# Minibinder design against a Bacillales phosphoglycerate mutase family protein

Target sequence: MKVALVRHYKVNKGLPENHRLSTNELVAWFQEYDESDITYGETDLNNIEWKRCFSSDMPRAHKTAKHIYKQEITLLPELREIPMPIIPLKFKLPFILWALLFRISGLINKQARKDMAETKRKVAAVLDRAISESEDDLLIVSHGGIMKFMRKELIKRGFKGPRFDIAVNGKLYLFEKQ

Starting binder sequence: MLERARRLLQIVDNDDDPDSEAAQITLIEAAIKFIEYYAAVAAGDVDDYDEEEYKEVQERLIQKNMFFQ

In silico complex, binder last:
């Protein structure tokens, strides 16, 4: 059985250019990010006939899936990106400081740990479904954060495939068992 | 100097387990060194500022430390 992972194409919203953001402004920035269109490219499908496609139901992932897969796509909310933790600050910070706070939060914040544990359960449930329903080769279109968990779960289940820290947008990462 | 942040990022890129506690601490250190550089630039204390290099390192640090994309 082959499983391919693809991160959605790049979103047409750049970083907030050294502007400082409060928590509320950061939430608004991510809402705009989620509503933004993508820059379509080409994805090498490795000359494999993918008989199934699962996709996150988020627009950036679904649009990518529709671009690269021409048959029926199964939309799964379980494949959504990891939620942004809420760190309530009224003063403004540059985006790089927010990134640092989010990294530290992932190590010590109980809600962030709970969100990561829930993501692990959702990934396991998606792969359980995928394996139980068919032995057909599966294309999965999702997001950068959840794909790290998906790779680890595939390896845990005996699949072999490439290492990546941050998946390249629109690139196919092939995992094979047996 | 921006070089310190770049060297720390390279250490993580060469790490066998990028999700280890050690790799995560190194990413935090890289972000801190970049923030020190950012503050130096804002204070006018950097003579050899290169905007393209700055944006490249910043983007890499954000991508590695923020995974909600």
């Amino acid at each position: 059985m082959k499983v391919a992972l693809v991160r959605h194409y790049k979103v047409n919203k750049g970083l907030p250019e050294n502007h400082r953001l409060s928590t509320n402004e950061l939430v608004a920035w991510f809402q705009e990010y989620d509503e933004s269109d993508i820059t379509y490219g080409e994805t090498d499908l490795n000359n494999i006939e993918w008989k199934r496609c699962f996709s996150s139901d988020m627009p950036r992932a679904h649009k990518t899936a529709k671009h690269i897969y021409k048959q029926e796509i199964t939309l799964l909310p379980e494949l959504r990106e990891i939620p942004m933790p809420i760190i309530p600050l009224k003063f403004k910070l540059p985006f790089i400081l927010w990134a640092l706070l989010f990294r530290i939060s992932g190590l010590i914040n109980k809600q962030a740990r709970k969100d990561m544990a829930e993501t692990k359960r959702k990934v396991a449930a998606v792969l359980d479904r995928a394996i139980s329903e068919s032995e057909d080769d599966l294309l999965i279109v999702s997001h950068g954060g959840i794909m790290k968990f998906m790779r680890k779960e595939l390896i845990k289940r005996g699949f072999k495939g490439p290492r990546f820290d941050i998946a390249v947008n629109g690139k196919l990462y092939l995992f094979e068992k047996q | 100097m921006l070089e310190r942040a770049r060297r720390l990022l390279q250490i993580v890129d060469n790490d066998d387990d990028p999700d280890s506690e050690a790799a995560q601490i190194t990413l935090i250190e890289a972000a801190i060194k970049f923030i020190e550089y950012y503050a130096a630039v804002a204070a006018g204390d950097v003579d050899d500022y290169d905007e393209e290099e700055y944006k490249e390192v910043q983007e890499r640090l954000i991508q590695k430390n923020m995974f909600f994309q």

All structures and effects on binding described here were computed, not measured in a laboratory.

## 1. Q58N, M66S

Binder mutations Q58N and M66S were predicted to destabilize the complex greatly relative to the starting design, the first baseline. No reliable pose emerged. Q58 had only grazed the target, whereas M66, in the binder's C-terminal tail, had packed against target F30, F95, W98, A99 and F102. A small, polar serine probably suited that hydrophobic patch poorly.

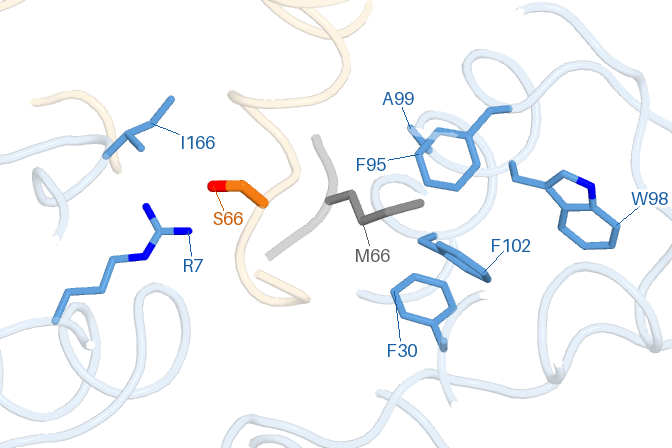
M66S near target F30, F95 and F102, with the old side chain gray, the new one orange and target residues blue. Each close-up shows one of several predicted models, with close polar atoms joined by dashes; the text goes by what most predictions agree on, which may be fewer bonds.

## 2. I35L, Y38F, M66F

With I35L, Y38F and M66F, the binder was predicted to bind worse, and its placement became uncertain. In helix 2, I35 had rested on target I96 and L97, and Y38 on target P94. All the replacements were hydrophobic, suggesting that shape mattered as well.

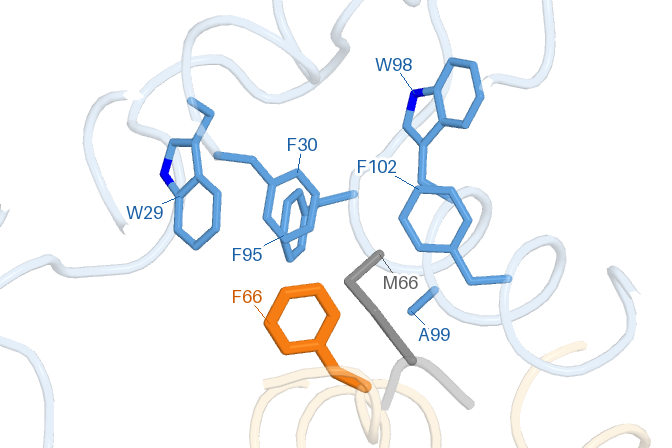
M66F with target F30, F95, W98 and F102.

## 3. E59R

E59R, in helix 3, was predicted to stabilize the complex and became the baseline. The glutamate had packed on target L15; the arginine only brushed target E17. Binder I62 moved from L15 to E17, and binder F67 gained target P85. A more favorable charge near E17 may have helped, although no salt bridge appeared.

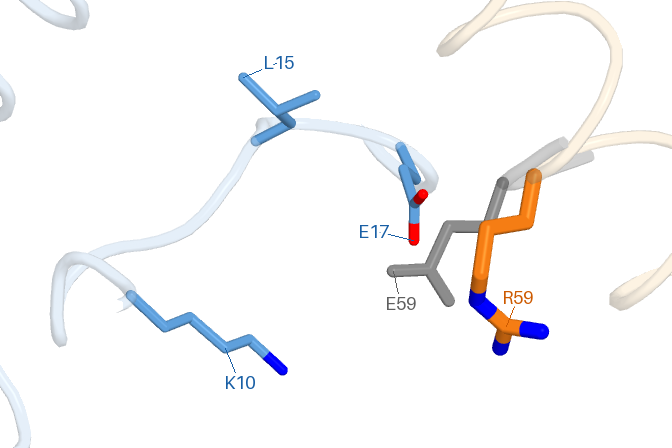
E59R beside target K10, L15 and E17.

## 4. Q24W, L61E, N65W

The variant carrying Q24W, L61E and N65W was predicted to bind far worse. It could not be placed with confidence. Binder Q24 and N65 had both hydrogen-bonded to target R103, and binder L61 had covered target I96. Bulky rings near R103 or a charge against I96 could each have been responsible.

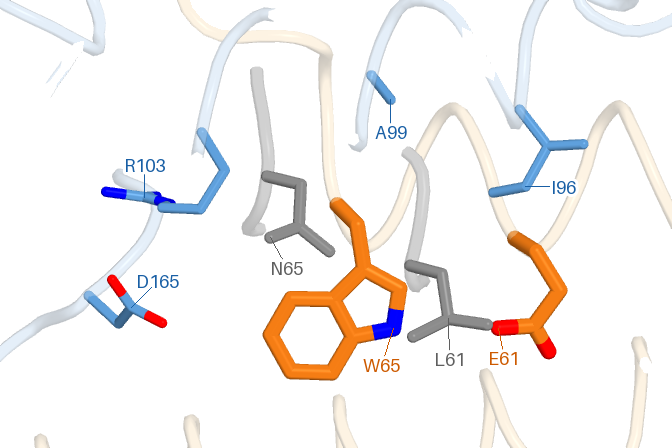
N65W and L61E, overlaid on the earlier pose, with target I96, A99 and R103.

## 5. Q69R

Q69R alone was predicted to destabilize the complex severely. The binder's terminal residue had made backbone hydrogen bonds with target R7, H8 and E81. With arginine there was no dependable pose, so the cause remained unclear.

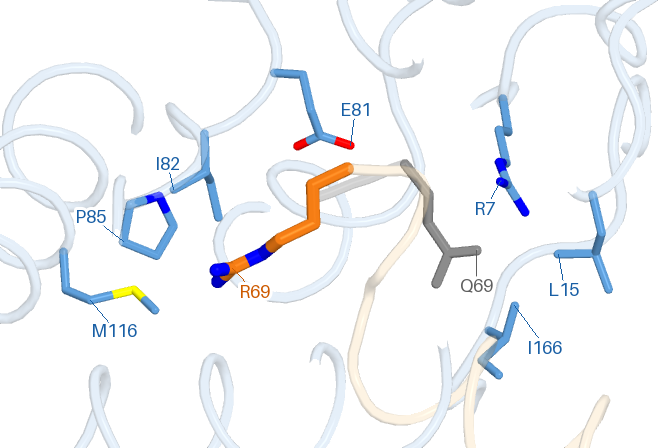
Q69R near target R7, E81 and I82.

## 6. F67A

F67A was predicted to make binding much worse. The tail phenylalanine had packed against target I82, P85, F102 and M116. Without the ring the pose became uncertain, consistent with the loss of a hydrophobic anchor.

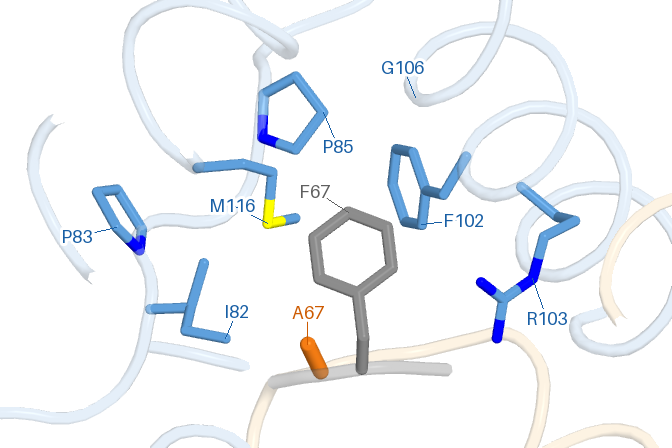
F67A with target I82, P85, F102 and M116.

## 7. D16E, N65L, Q69R

Together, D16E, N65L and Q69R were predicted to bind better, and all three entered the baseline. At the end of helix 3, L65 gave up asparagine's hydrogen bond to target R103 but packed on target A99, L100 and R103, a mostly nonpolar surface suited to leucine. Binder R69 lay against target F30, Y33, E81 and M84, despite the like charge of target R60. Binder residue 16 still only skimmed target R163. Given variant 5, the accompanying mutations probably mattered.

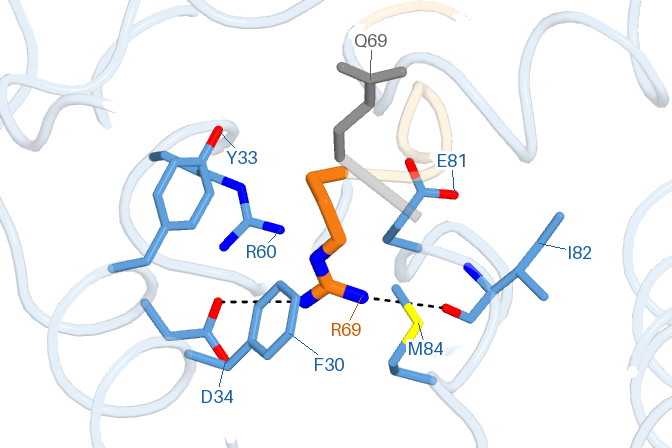
Q69R among target F30, Y33, R60, E81 and M84.

## 8. E16D, L65Q, R69Q

E16D, L65Q and R69Q brought a large predicted destabilization. Binder Q65 kept target A99 but lost leucine's packing on L100 and R103. Binder D16 gained a backbone hydrogen bond to target R163, and binder Q69 regained its bonds to target R7 and E81. The loss of nonpolar packing at position 65 plausibly outweighed these gains.

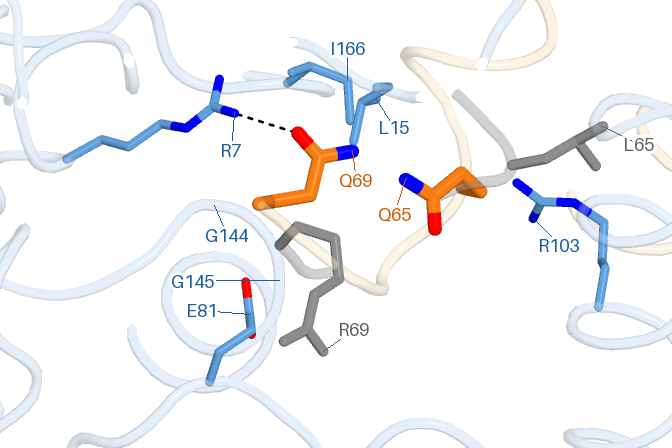
R69Q and L65Q with target R7, E81 and R103.

## 9. Q24R, R69Y

The Q24R, R69Y variant was predicted to bind worse. Binder Y69 made no lasting contact, giving up arginine's packing and its hydrogen bonds to target H8, R60 and I82. In helix 2, R24 hardly reached target R103, much like the glutamine before it. The detached terminus was the likelier cause.

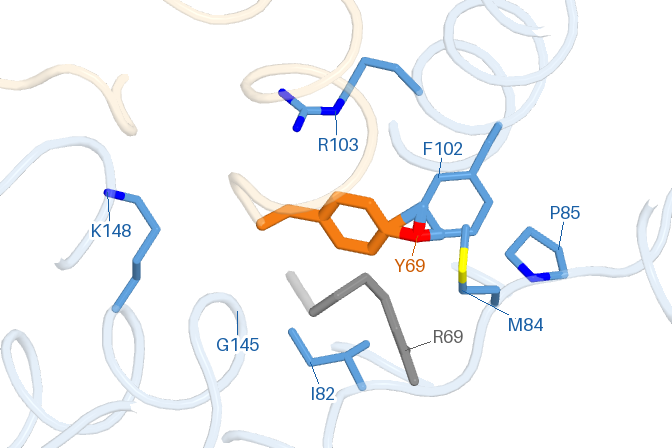
R69Y, with the old binder overlaid on the new pose, near target I82, M84 and F102.

## 10. Q63E, R69Q

Q63E with R69Q was predicted to stabilize the complex, and both were carried forward. In helix 3, E63 packed on target I166, which glutamine had only grazed. Binder Q69 again made backbone hydrogen bonds with target R7, H8 and E81, while binder F68 gained target E81, M84 and P85. Better seating of the tail may have explained the gain.

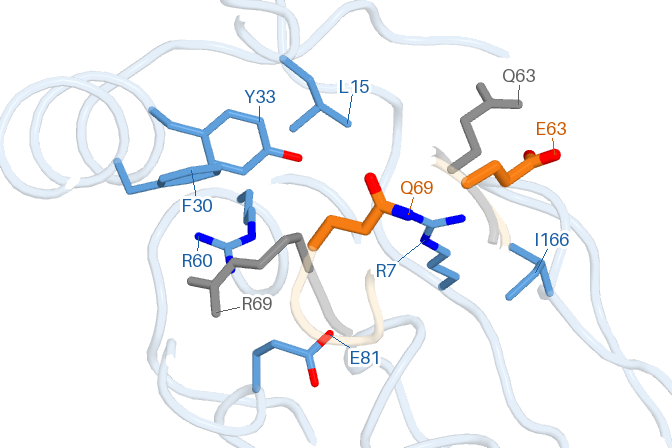
R69Q and Q63E with target R7, R60, E81 and I166.

## 11. A40G, Q69R

A40G and Q69R were predicted to worsen binding. Binder position 40 made no steady contact either way, though glycine can weaken a helix. Binder R69 returned to its place near target R60, while binder E63 lost target I166 and binder F68 lost target E81. Across variants 5, 7 and this one, arginine's value seemed to depend on the surrounding sequence.

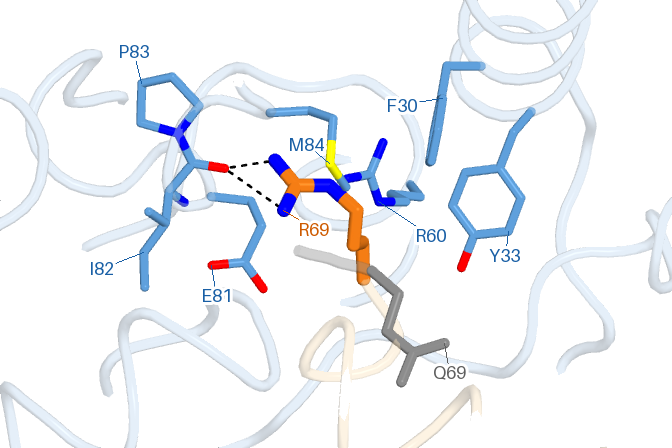
Q69R beside target F30, Y33, R60 and E81.

## 12. E63I, L65W

A sharp destabilization was predicted for E63I with L65W. No trustworthy pose remained. Binder E63 had rested on target I166, and binder L65 on target A99, L100 and R103. As in variant 4, tryptophan may have been too large for position 65, though it was never tested alone.

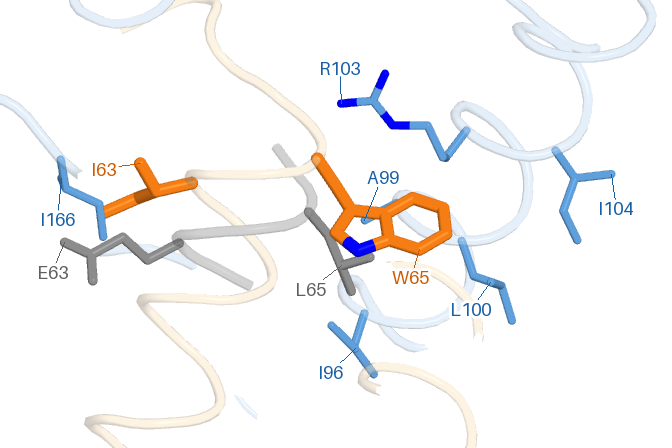
L65W and E63I with target A99, L100, R103 and I166.

## 13. I32P, F67L, Q69E

The combination of I32P, F67L and Q69E was predicted to bind much worse. Binder I32 had scarcely touched target L100, but proline probably distorted helix 2. Binder L67 still packed on target I82 but lost the backbone hydrogen bond to target G145. Binder E69 traded glutamine's backbone bonds for a salt bridge with target R7.

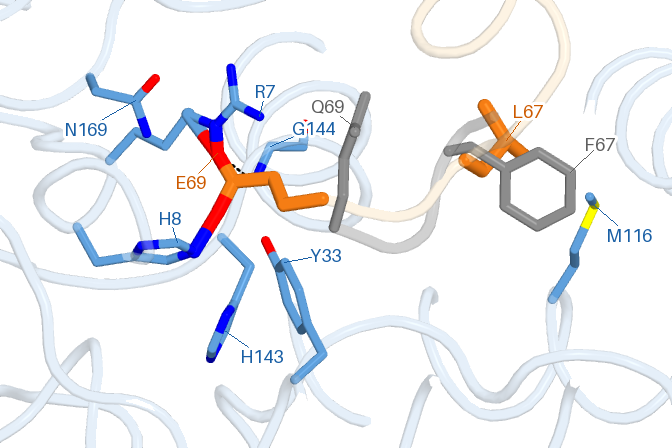
Q69E and F67L near target R7, H8 and M116.

## 14. F67A

On this baseline, F67A was predicted to destabilize the complex. Unlike in variant 6, the pose survived, as did the backbone hydrogen bond to target G145. Packing on target I82 disappeared, and binder F68 lost target P85 and F102, suggesting that the ring also positioned its neighbor.

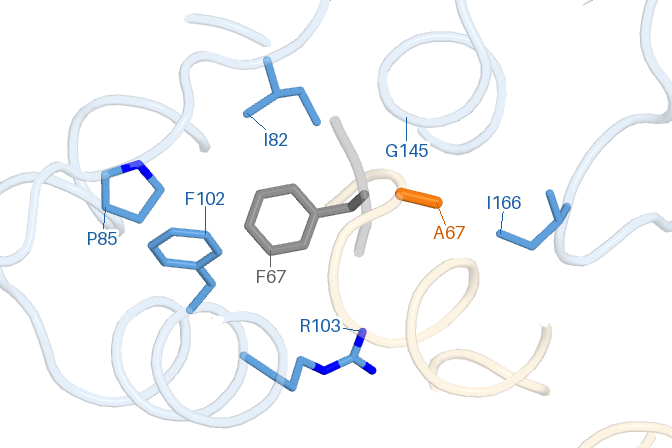
F67A with target I82, P85, F102 and G145.

## 15. I35Q, M66R, F68Q

I35Q, M66R and F68Q were predicted to bind far worse. Binder Q35 loosened from target I96 and L97, and binder R66 lost target L15 and F95. Binder Q68 left target M84, P85 and F102 for R7, G144 and I166. Polar side chains apparently could not replace the hydrophobic packing.

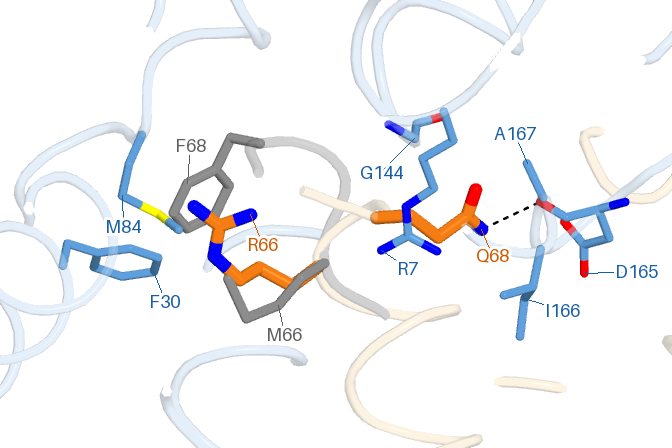
F68Q and M66R, with the old binder overlaid on the new pose, near target R7, F30, M84 and G144.

## 16. F68H, Q69H

With F68H and Q69H, the prediction was a less stable complex. Binder H68 lost phenylalanine's packing and only brushed target F102, R103 and G106. Binder H69 lay against target K148 instead of bonding to R7, H8 and E81. The end of the tail appeared to have slipped from its site.

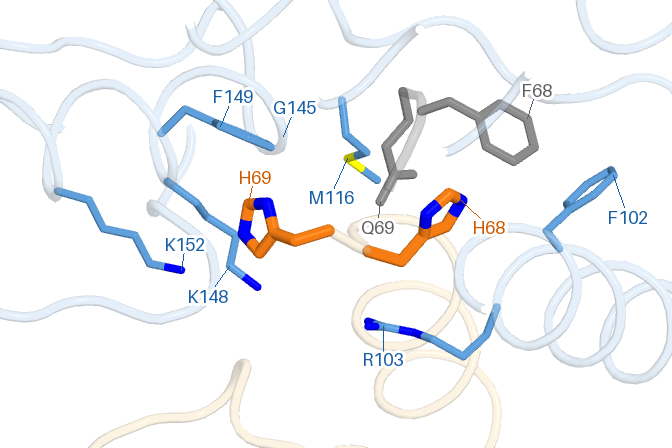
Q69H and F68H, with the old binder overlaid on the new pose, near target F102, R103 and K148.

## What the predictions favored

Variant 10 was the best overall, differing from the start by D16E, E59R, Q63E and N65L. It was predicted to bind far better than the starting design, with a confidently modelled interface.

Final binder sequence: MLERARRLLQIVDNDEDPDSEAAQITLIEAAIKFIEYYAAVAAGDVDDYDEEEYKEVQRRLIEKLMFFQ

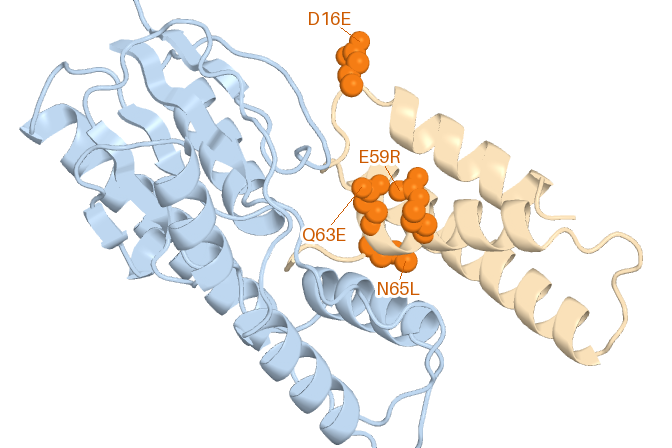
The final complex, with the target pale blue, the binder pale orange and the side chains changed from the start as orange spheres.

The predictions favored a hydrophobic tail: binder M66 against target F30 and F95, F67 against target I82, and F68 against target M84, P85 and F102. Backbone hydrogen bonds held binder F67 to target G145 and binder Q69 to target R7, H8 and E81. Binder I28, F34, I35, I62 and L65 supplied nonpolar cover along the target's F95–R103 helix, with leucine the apparent best fit among the residues tried at 65.

Around this core, the best model had arginine at binder position 59 and glutamate at 63. It also kept salt bridges, never directly tested, from binder D19 to target K148 and K152 and from binder K64 to target D165.

The predictions argued most directly against removing the F67 ring. With less certainty, since the mutations came in groups, they disfavored polar residues at binder positions 35, 61, 66 and 68, tryptophan or glutamine at 65, and proline or glycine within helix 2. At position 69, glutamine was a safer choice than the context-dependent arginine.